Binder variants against a bacterial SDR family oxidoreductase

Target, an SDR family oxidoreductase: MSNVAVVTGAASGIGAATVRRLVGKGYKVLGVDMSGAQETENLGWVSGDVSAASTWQGVGETLRRRDWQPSALVTAAAYLEVGNVLELSDDAWAKTIGVNLMGLVFAVRSVLPAMIERGRGSVVTIGSIDSYMAEQGLVSYCSSKGAILQFTRALAMDHARQGIRANCVSPGVTDTPFFRRHLATASNPDMFLRAREQRNPIGRLLDPDEVASTIVYLVSDEASGVTGANMVVDGGLTVGFDFRTGTGGD

Starting minibinder: SIEKKKRRRASIAFIVAMIKAHQKGKISDKKFDYYNRKLDEIYRKYKDDKLFKKFLKKLKKLARKMLKDAGLSDEEIEKLIERDYDNL

Backbone model:
């Protein structure tokens, strides 16, 4: 009867905004994040690293204990490390792939069999504009986000006839703790931030709630004909060249 | 709305100050993560335009705490609060 969603990266940013919207729409939500949260009747929680098997053992146990059968999965957990191919360590690569890609694989494995058995499910992955555009200093992140996009398309193709939809939301620059960690690597954070704001045709960063709005649409039956999509939420950043940008920085 | 624009401006002022303090070694990685998380919580909780006064009050309190952790004097702190939060 109740719709149940599993959301990774649930404690902050896009993930937290998604949790709030889903609970507000009557979903029971199982949040997964390194950080903890207070549980309620409608909000379960597993604290853990999405790249660790023990996290997914905990997810399975919590779903059984609450008698929750997920109809939706949102994978918003992400890791980013700045560096080019000569600067990044093997451990940095392993962590990036582990969190961004393997964490997605494990999340899908944990919910997909039950969704197929019921003939109904919606998976929403979080890509990036870096899934299809490159960004300096982010070779491992861009690689992982490109992989998420193609994983999503492959998942959609494999399971569409089993009643599963899979879609990727690709955000532009969004004001989140995740982005602020990236901003913290800048030599001049004020100019770095202004440049990002001015490069967006809308003239500002995205709010996490604006991205969550698209995610919740894709979860819902209103998106019944949408699968295999790359839904870009970037304030117009990547649709064209904006020659009217007049910045004093970067 | 006007409140949305002012909320964004205030948040940006906080973000920039927090990052600069961190880059100068004035606040630790743990304190950076704390303030980064607290800003997200305040922004999310007081997002409604009718809550703007509460948003600003909570954000100014957080900013004073962060600037004090960064080693600024009470006089320096109030100067920055006036510049960045009271003149939105």
């Amino acid at each position: 009867m109740s719709n149940v969603a599993v959301v990774t990266g649930a404690a902050s940013g896009i993930g937290a905004a998604t949790v709030r919207r889903l609970v507000g729409k009557g979903y029971k939500v199982l949040g997964v994040d390194m950080s903890g949260a207070q549980e309620t009747e409608n909000l379960g929680w597993v604290s853990g690293d999405v790249s660790a098997a023990s996290t997914w053992q905990g997810v399975g146990e919590t779903l059984r204990r609450r008698d929750w059968q997920p109809s939706a999965l949102v994978t918003a957990a992400a890791y980013l490390e700045v560096g080019n191919v000569l600067e990044l360590s093997d451990d940095a690569w392993a962590k990036t792939i582990g969190v961004n890609l393997m964490g997605l694989v494990f999340a899908v494995r944990s919910v997909l069999p039950a969704m197929i058995e019921r003939g109904r499910g919606s998976v929403v992955t979080i890509g990036s504009i870096d899934s299809y555009m490159a960004e300096q200093g982010l070779v491992s992140y861009c690689s992982s986000k490109g992989a998420i996009l193609q994983f999503t398309r492959a998942l959609a193709m494999d399971h569409a006839r089993q009643g599963i939809r899979a879609n990727c939301v690709s955000p532009g620059v969004t004001d989140t703790p995740f982005f602020r960690r990236h901003l913290a690597t800048a030599s001049n954070p004020d100019m770095f931030l202004r440049a990002r704001e001015q490069r967006n045709p809308i003239g500002r960063l995205l709010d996490p709630d604006e991205v969550a709005s698209t995610i919740v649409y894709l979860v819902s039956d209103e998106a019944s004909g949408v699968t295999g999509a790359n839904m870009v939420v970037d304030g117009g950043l990547t649709v064209g060249f904006d020659f009217r940008t007049g910045t004093g920085g970067d | 709305s006007i409140e949305k624009k002012k909320r964004r401006r205030a948040s940006i002022a906080f973000i920039v100050a927090m990052i600069k303090a961190h880059q100068k070694g004035k606040i630790s990685d743990k304190k950076f993560d704390y303030y980064n998380r607290k800003l997200d919580e305040i922004y999310r909780k007081y997002k409604d335009d009718k809550l703007f006064k509460k948003f600003l009050k909570k954000l100014k309190k957080l900013a004073r705490k962060m600037l004090k952790d960064a080693g600024l004097s009470d006089e320096e702190i109030e100067k920055l609060i006036e510049r960045d939060y009271d003149n939105l």

All structures and outcomes here come from prediction, and no affinity was measured.

1. The first variant carried Y43T in the binder's second helix, where the tyrosine only grazed target D207. The modelled interface was essentially unchanged, and the starting design remained the incumbent. T43 made no lasting contact with the target, which suggests that the ring had contributed little.

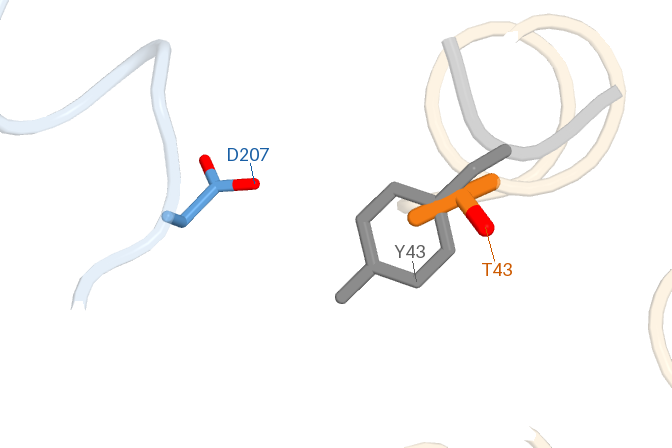
Y43T near target D207, with the old side chain in gray, the new one in orange and the target residue in blue. Only one of the repeated predictions is pictured each time, with dashes for its possible hydrogen bonds; the text follows the consensus of the predictions, so the two can differ.

2. N36H replaced a second-helix asparagine that lay against target P177 and R180, hydrogen bonding to R180 and to the backbone of P177. The modelled interface deteriorated sharply, and the swap was dropped. The variant could not be placed reliably on the target. An imidazole ring may be too bulky for a spot where the smaller amide fitted closely.

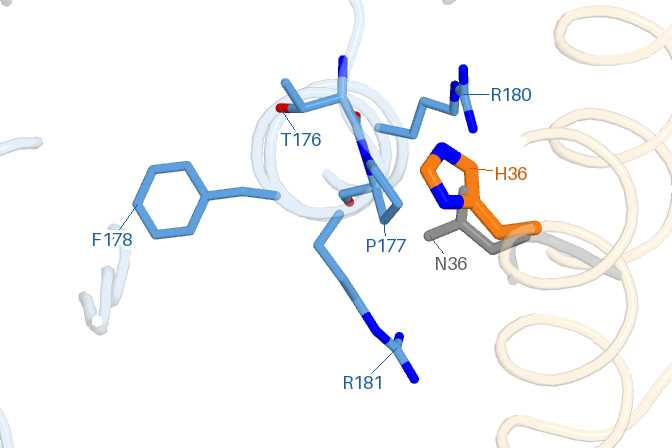
N36H laid onto the incumbent's pose, with target P177, R180 and their neighbours.

3. In the first helix, I12Y exchanged an isoleucine that rested on target L193. The modelled interface improved, making this variant the incumbent. Y12 kept the L193 contact and also reached target E197 and L205, so the longer aromatic side chain probably covered surface that isoleucine had left open.

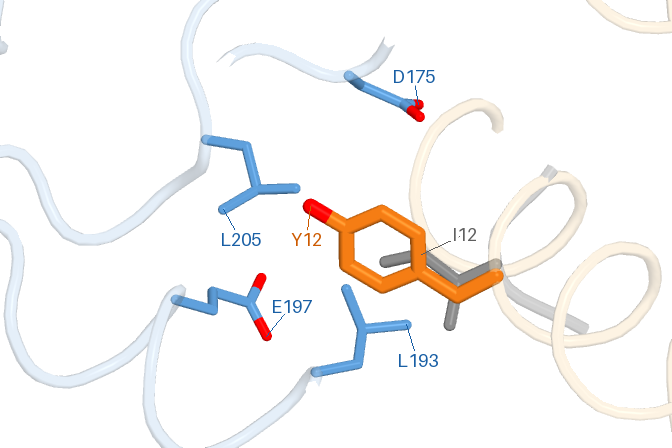
I12Y among target D175, L193, E197 and L205.

4. Q23M removed a first-helix amide that hydrogen bonded to the target backbone at A184 and A186. The modelled interface held about level, and Q23 stayed. M23 leaned on target P189, perhaps making up in nonpolar contact for the lost hydrogen bonds. Elsewhere, binder D40 gained a salt bridge to target R180, binder F32 left target A184, and binder N36 lost its backbone-mediated bonds with target P177 and R180.

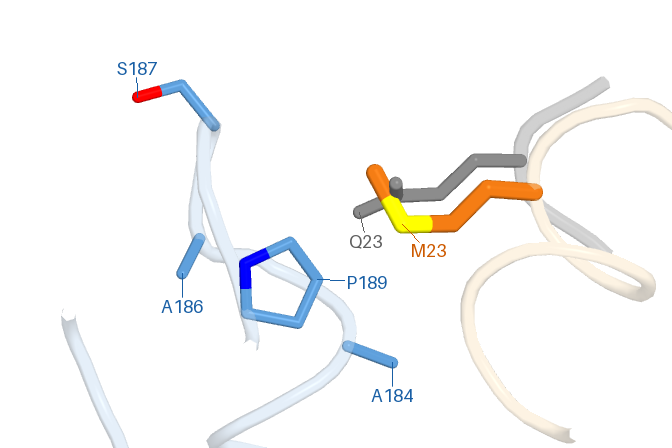
Q23M beside target A184, A186, S187 and P189.

5. D40L put leucine in place of a second-helix aspartate that touched target P177 and hydrogen bonded to the backbone of target G13. A large deterioration of the modelled interface followed, so D40 was kept. No dependable binding arrangement emerged. Leucine can neither form that hydrogen bond nor pair with nearby target R180, and the site probably needs a polar group.

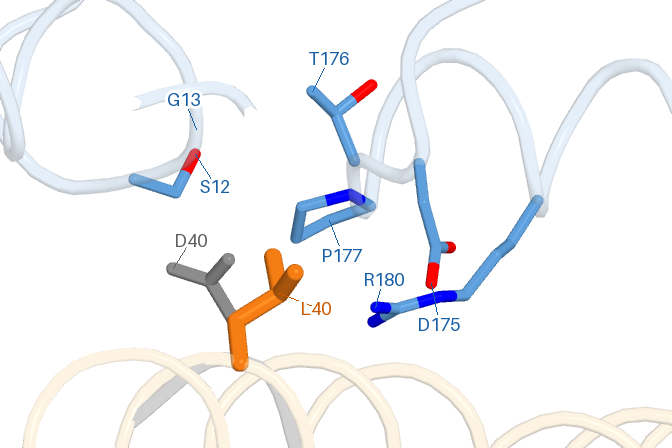
D40L laid onto the incumbent's pose, with target residues including G13, P177 and R180.

6. Y43K substituted lysine for the binder tyrosine that skimmed target D207. The modelled interface improved greatly, and the incumbent became I12Y+Y43K. K43 formed a salt bridge with target D175, despite lying near the positive charge of target R180. Binder R9 also paired with target E197, while binder D40, F32 and N36 shifted as they had with Q23M. Since those shifts had brought no net gain there, the new charge pair at D175 is the likelier cause, possibly helped by R9.

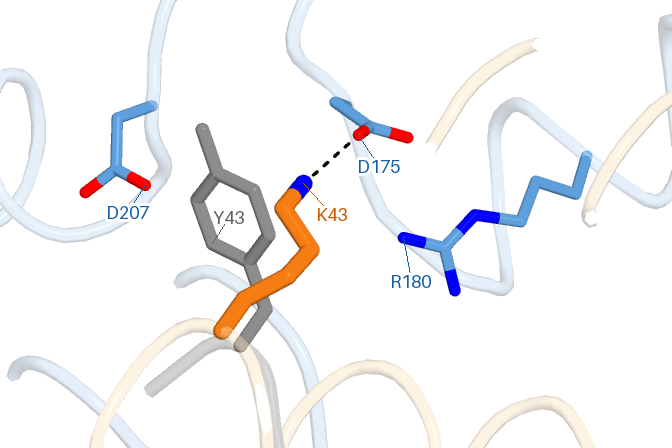
Y43K with target D175, R180 and D207.

7. I15L altered the branching of a first-helix side chain that sat against target R180. The modelled interface deteriorated badly, and the incumbent stood. L15 still touched R180 and added target L183, so the contacts do not account for the loss. The position may depend on the particular shape of isoleucine, which branches closer to the backbone.

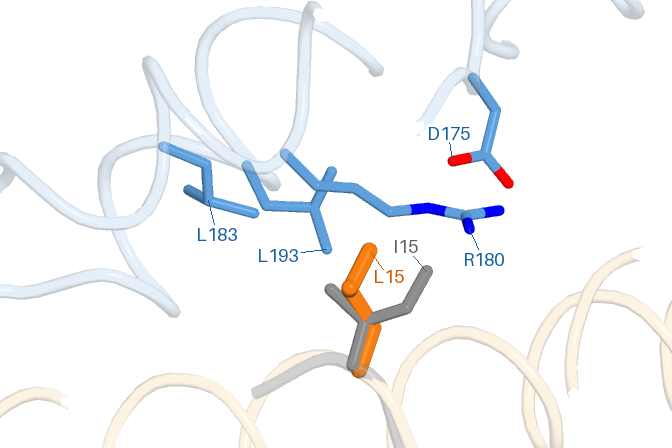
I15L among target D175, R180, L183 and L193.

8. R44L took away a second-helix arginine that lay against target R20, close to a like charge. This left the modelled interface about where it was, and the swap was not retained. L44 still touched R20. Removing the charge brought no evident benefit, which suggests that any repulsion was mild.

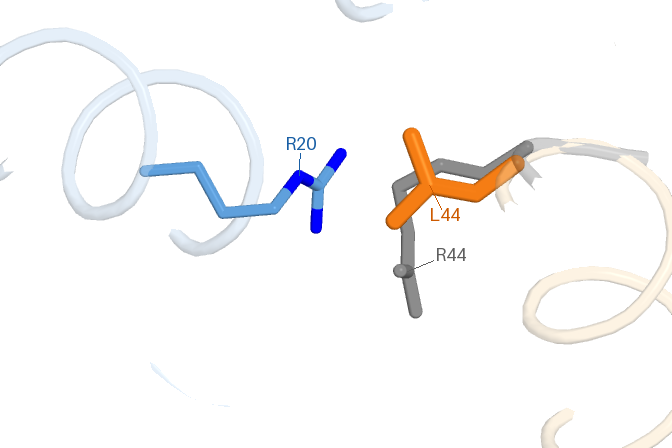
R44L next to target R20.

9. V16S introduced a hydroxyl where a first-helix valine met target D190. The modelled interface neither improved nor deteriorated appreciably, so V16 remained. S16 hydrogen bonded to D190, and binder K20 traded its contact with target P189 for a salt bridge to D190. Meanwhile, binder R9 lost its bridge to target E197. These gains and losses plausibly cancelled.

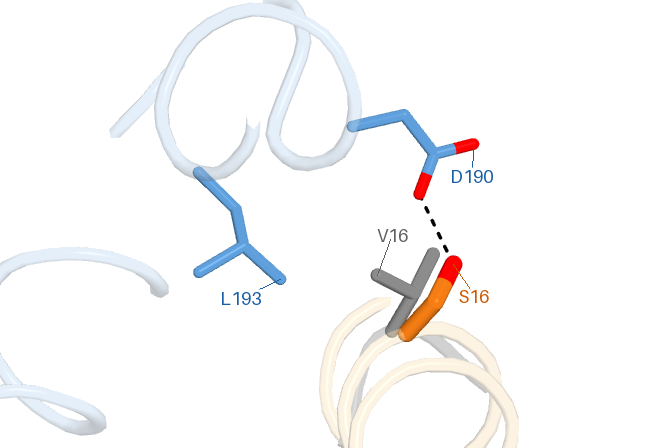
V16S with target D190 and L193.

10. N36T changed the binder asparagine that, in the current incumbent, touched target P177 and hydrogen bonded to target R180. The modelled interface deteriorated, and N36 was retained. T36 kept the P177 contact but lacked the hydrogen bond. Taken with N36H, this suggests that polarity alone is insufficient here and that the reach and shape of the amide matter.

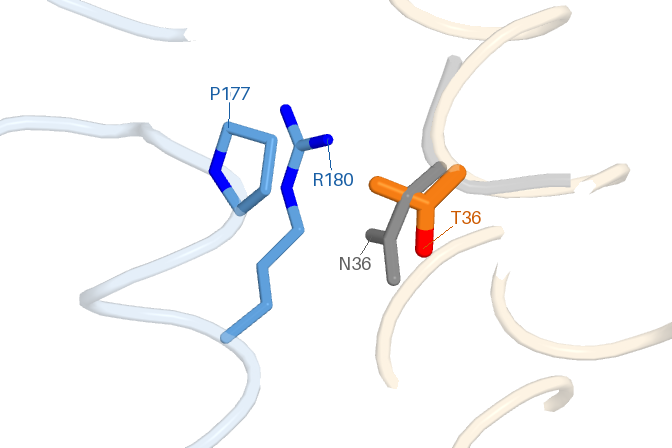
N36T beside target P177 and R180.

11. I15E placed an acid where the binder's isoleucine rested against target R180. The result was a severe deterioration of the modelled interface, and the variant was set aside. The prediction gave no trustworthy placement from which to read contacts. Although glutamate could in principle pair with arginine, this result and I15L both fit a need for a nonpolar side chain of a specific shape.

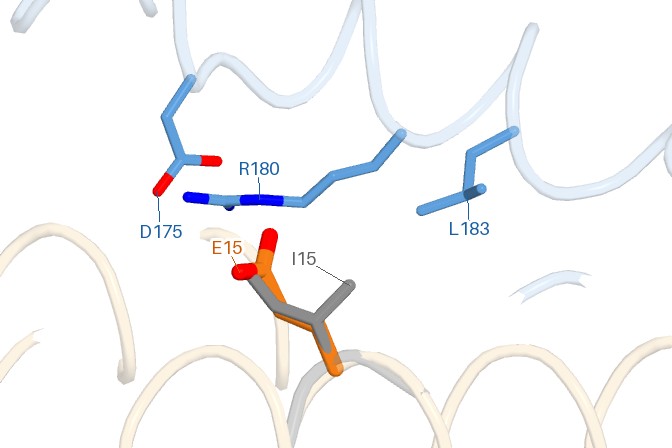
I15E laid onto the incumbent's pose, with target D175, R180 and L183.

12. R44Q exchanged the binder arginine adjoining target R20 for a neutral amide. Little changed in the modelled interface, and the incumbent kept R44. Q44 lay against R20 and hydrogen bonded to it. With arginine, leucine and glutamine all faring alike, this contact seemed to matter little.

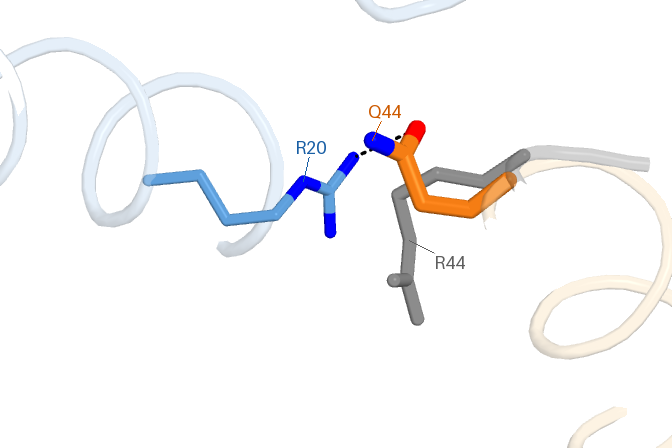
R44Q next to target R20.

13. K43E reversed the charge of the binder lysine that paired with target D175 and sat near target R180. The modelled interface deteriorated steeply, so K43 stayed. E43 bridged to R180 but brought a negative charge close to D175, and binder D40 lost its own bridge to R180. Added contacts from binder N36 and L39 did not compensate. Across the residues tried at position 43, complementing D175 appeared to count most, and glutamate may also have competed with D40 for R180.

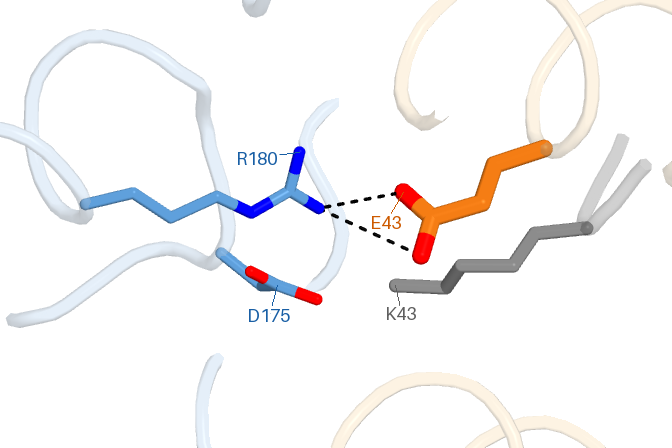
K43E with target D175 and R180.

14. I19A shortened a first-helix side chain that touched target L183, A184 and P189. With this swap the modelled interface improved, and I12Y+Y43K+I19A became the incumbent. A19 kept the same partners, while binder I15 gained target L183 and L193, and binder V16 also reached L193. The smaller side chain probably let the helix settle closer to the target.

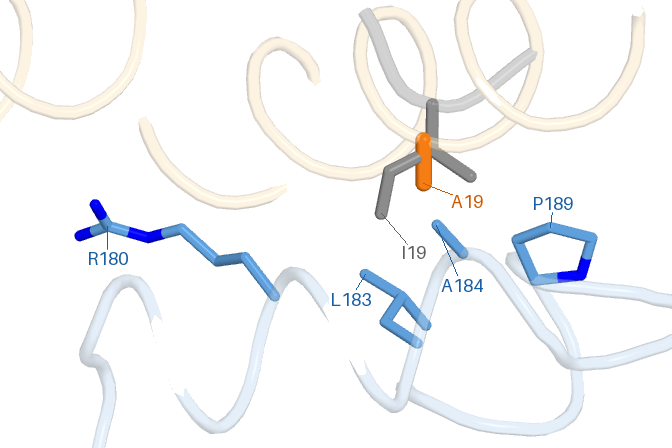
I19A among target R180, L183, A184 and P189.

15. A19L enlarged the binder alanine facing target L183, A184 and P189. The modelled interface deteriorated greatly, and alanine was kept. L19 touched the same residues, but binder I15 lost target L183 and L193, and binder Y12 lost a hydrogen bond to the backbone of target L205. This supported the inference that bulk at position 19 holds neighbouring side chains off the target.

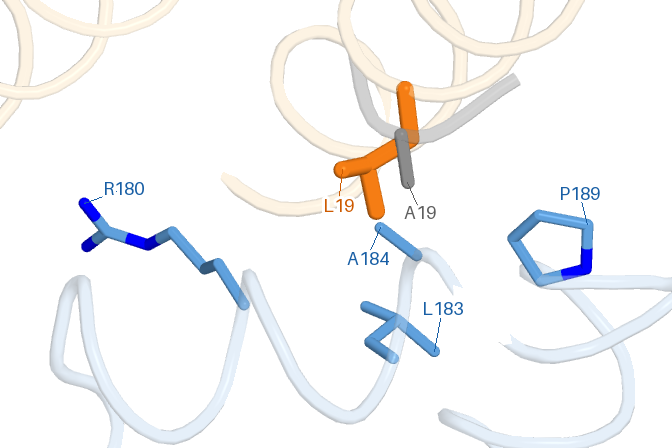
A19L among target R180, L183, A184 and P189.

16. F32Y added a hydroxyl to a second-helix ring that lay against target R180, R181 and A184. The modelled interface deteriorated by a wide margin, leaving the incumbent in place. Y32 hydrogen bonded to the backbone of R180 but gave up the ring's packing. Binder I15 lost target L193, although binder Q23 gained packing against A184. Accommodating the hydroxyl probably displaced the ring, at a cost that the new bond did not repay.

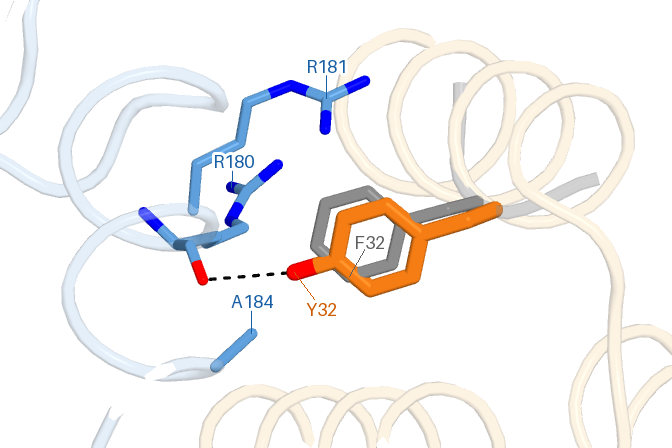
F32Y beside target R180, R181 and A184.

The best design overall was I12Y+I19A+Y43K, whose modelled interface was confidently predicted and greatly improved over the start.

Its sequence: SIEKKKRRRASYAFIVAMAKAHQKGKISDKKFDYYNRKLDEIKRKYKDDKLFKKFLKKLKKLARKMLKDAGLSDEEIEKLIERDYDNL

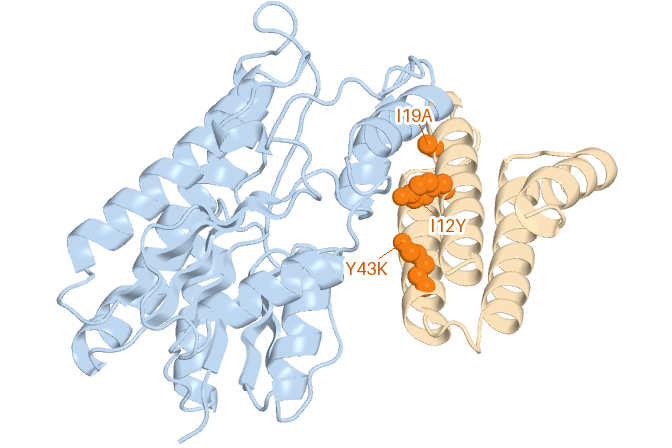
The whole final complex, with the target in pale blue, the binder in pale orange and the side chains of I12Y+I19A+Y43K as orange spheres.

The predictions favored a first helix lying close against target L183, A184, P189 and L193. On the binder, that meant tyrosine at position 12 to reach target E197 and L205, isoleucine at 15, and alanine at 19, apparently small enough to let its neighbours pack. Leucine at 15 or 19 and glutamate at 15 were strongly disfavored.

On the binder's second helix, the predictions favored side chains matched to the target stretch from D175 to A184: phenylalanine at 32 for packing, asparagine at 36 and aspartate at 40 to engage target R180, and lysine at 43 to pair with target D175. They argued against tyrosine at 32, histidine or threonine at 36, leucine at 40 and a negative charge at 43. Binder positions 16, 23 and 44 tolerated the swaps tried and appeared to offer the most freedom. Binder R8 and R9 paired with target E197, and binder D33 with target R181, but none of these was varied, so their contribution to predicted binding remained untested.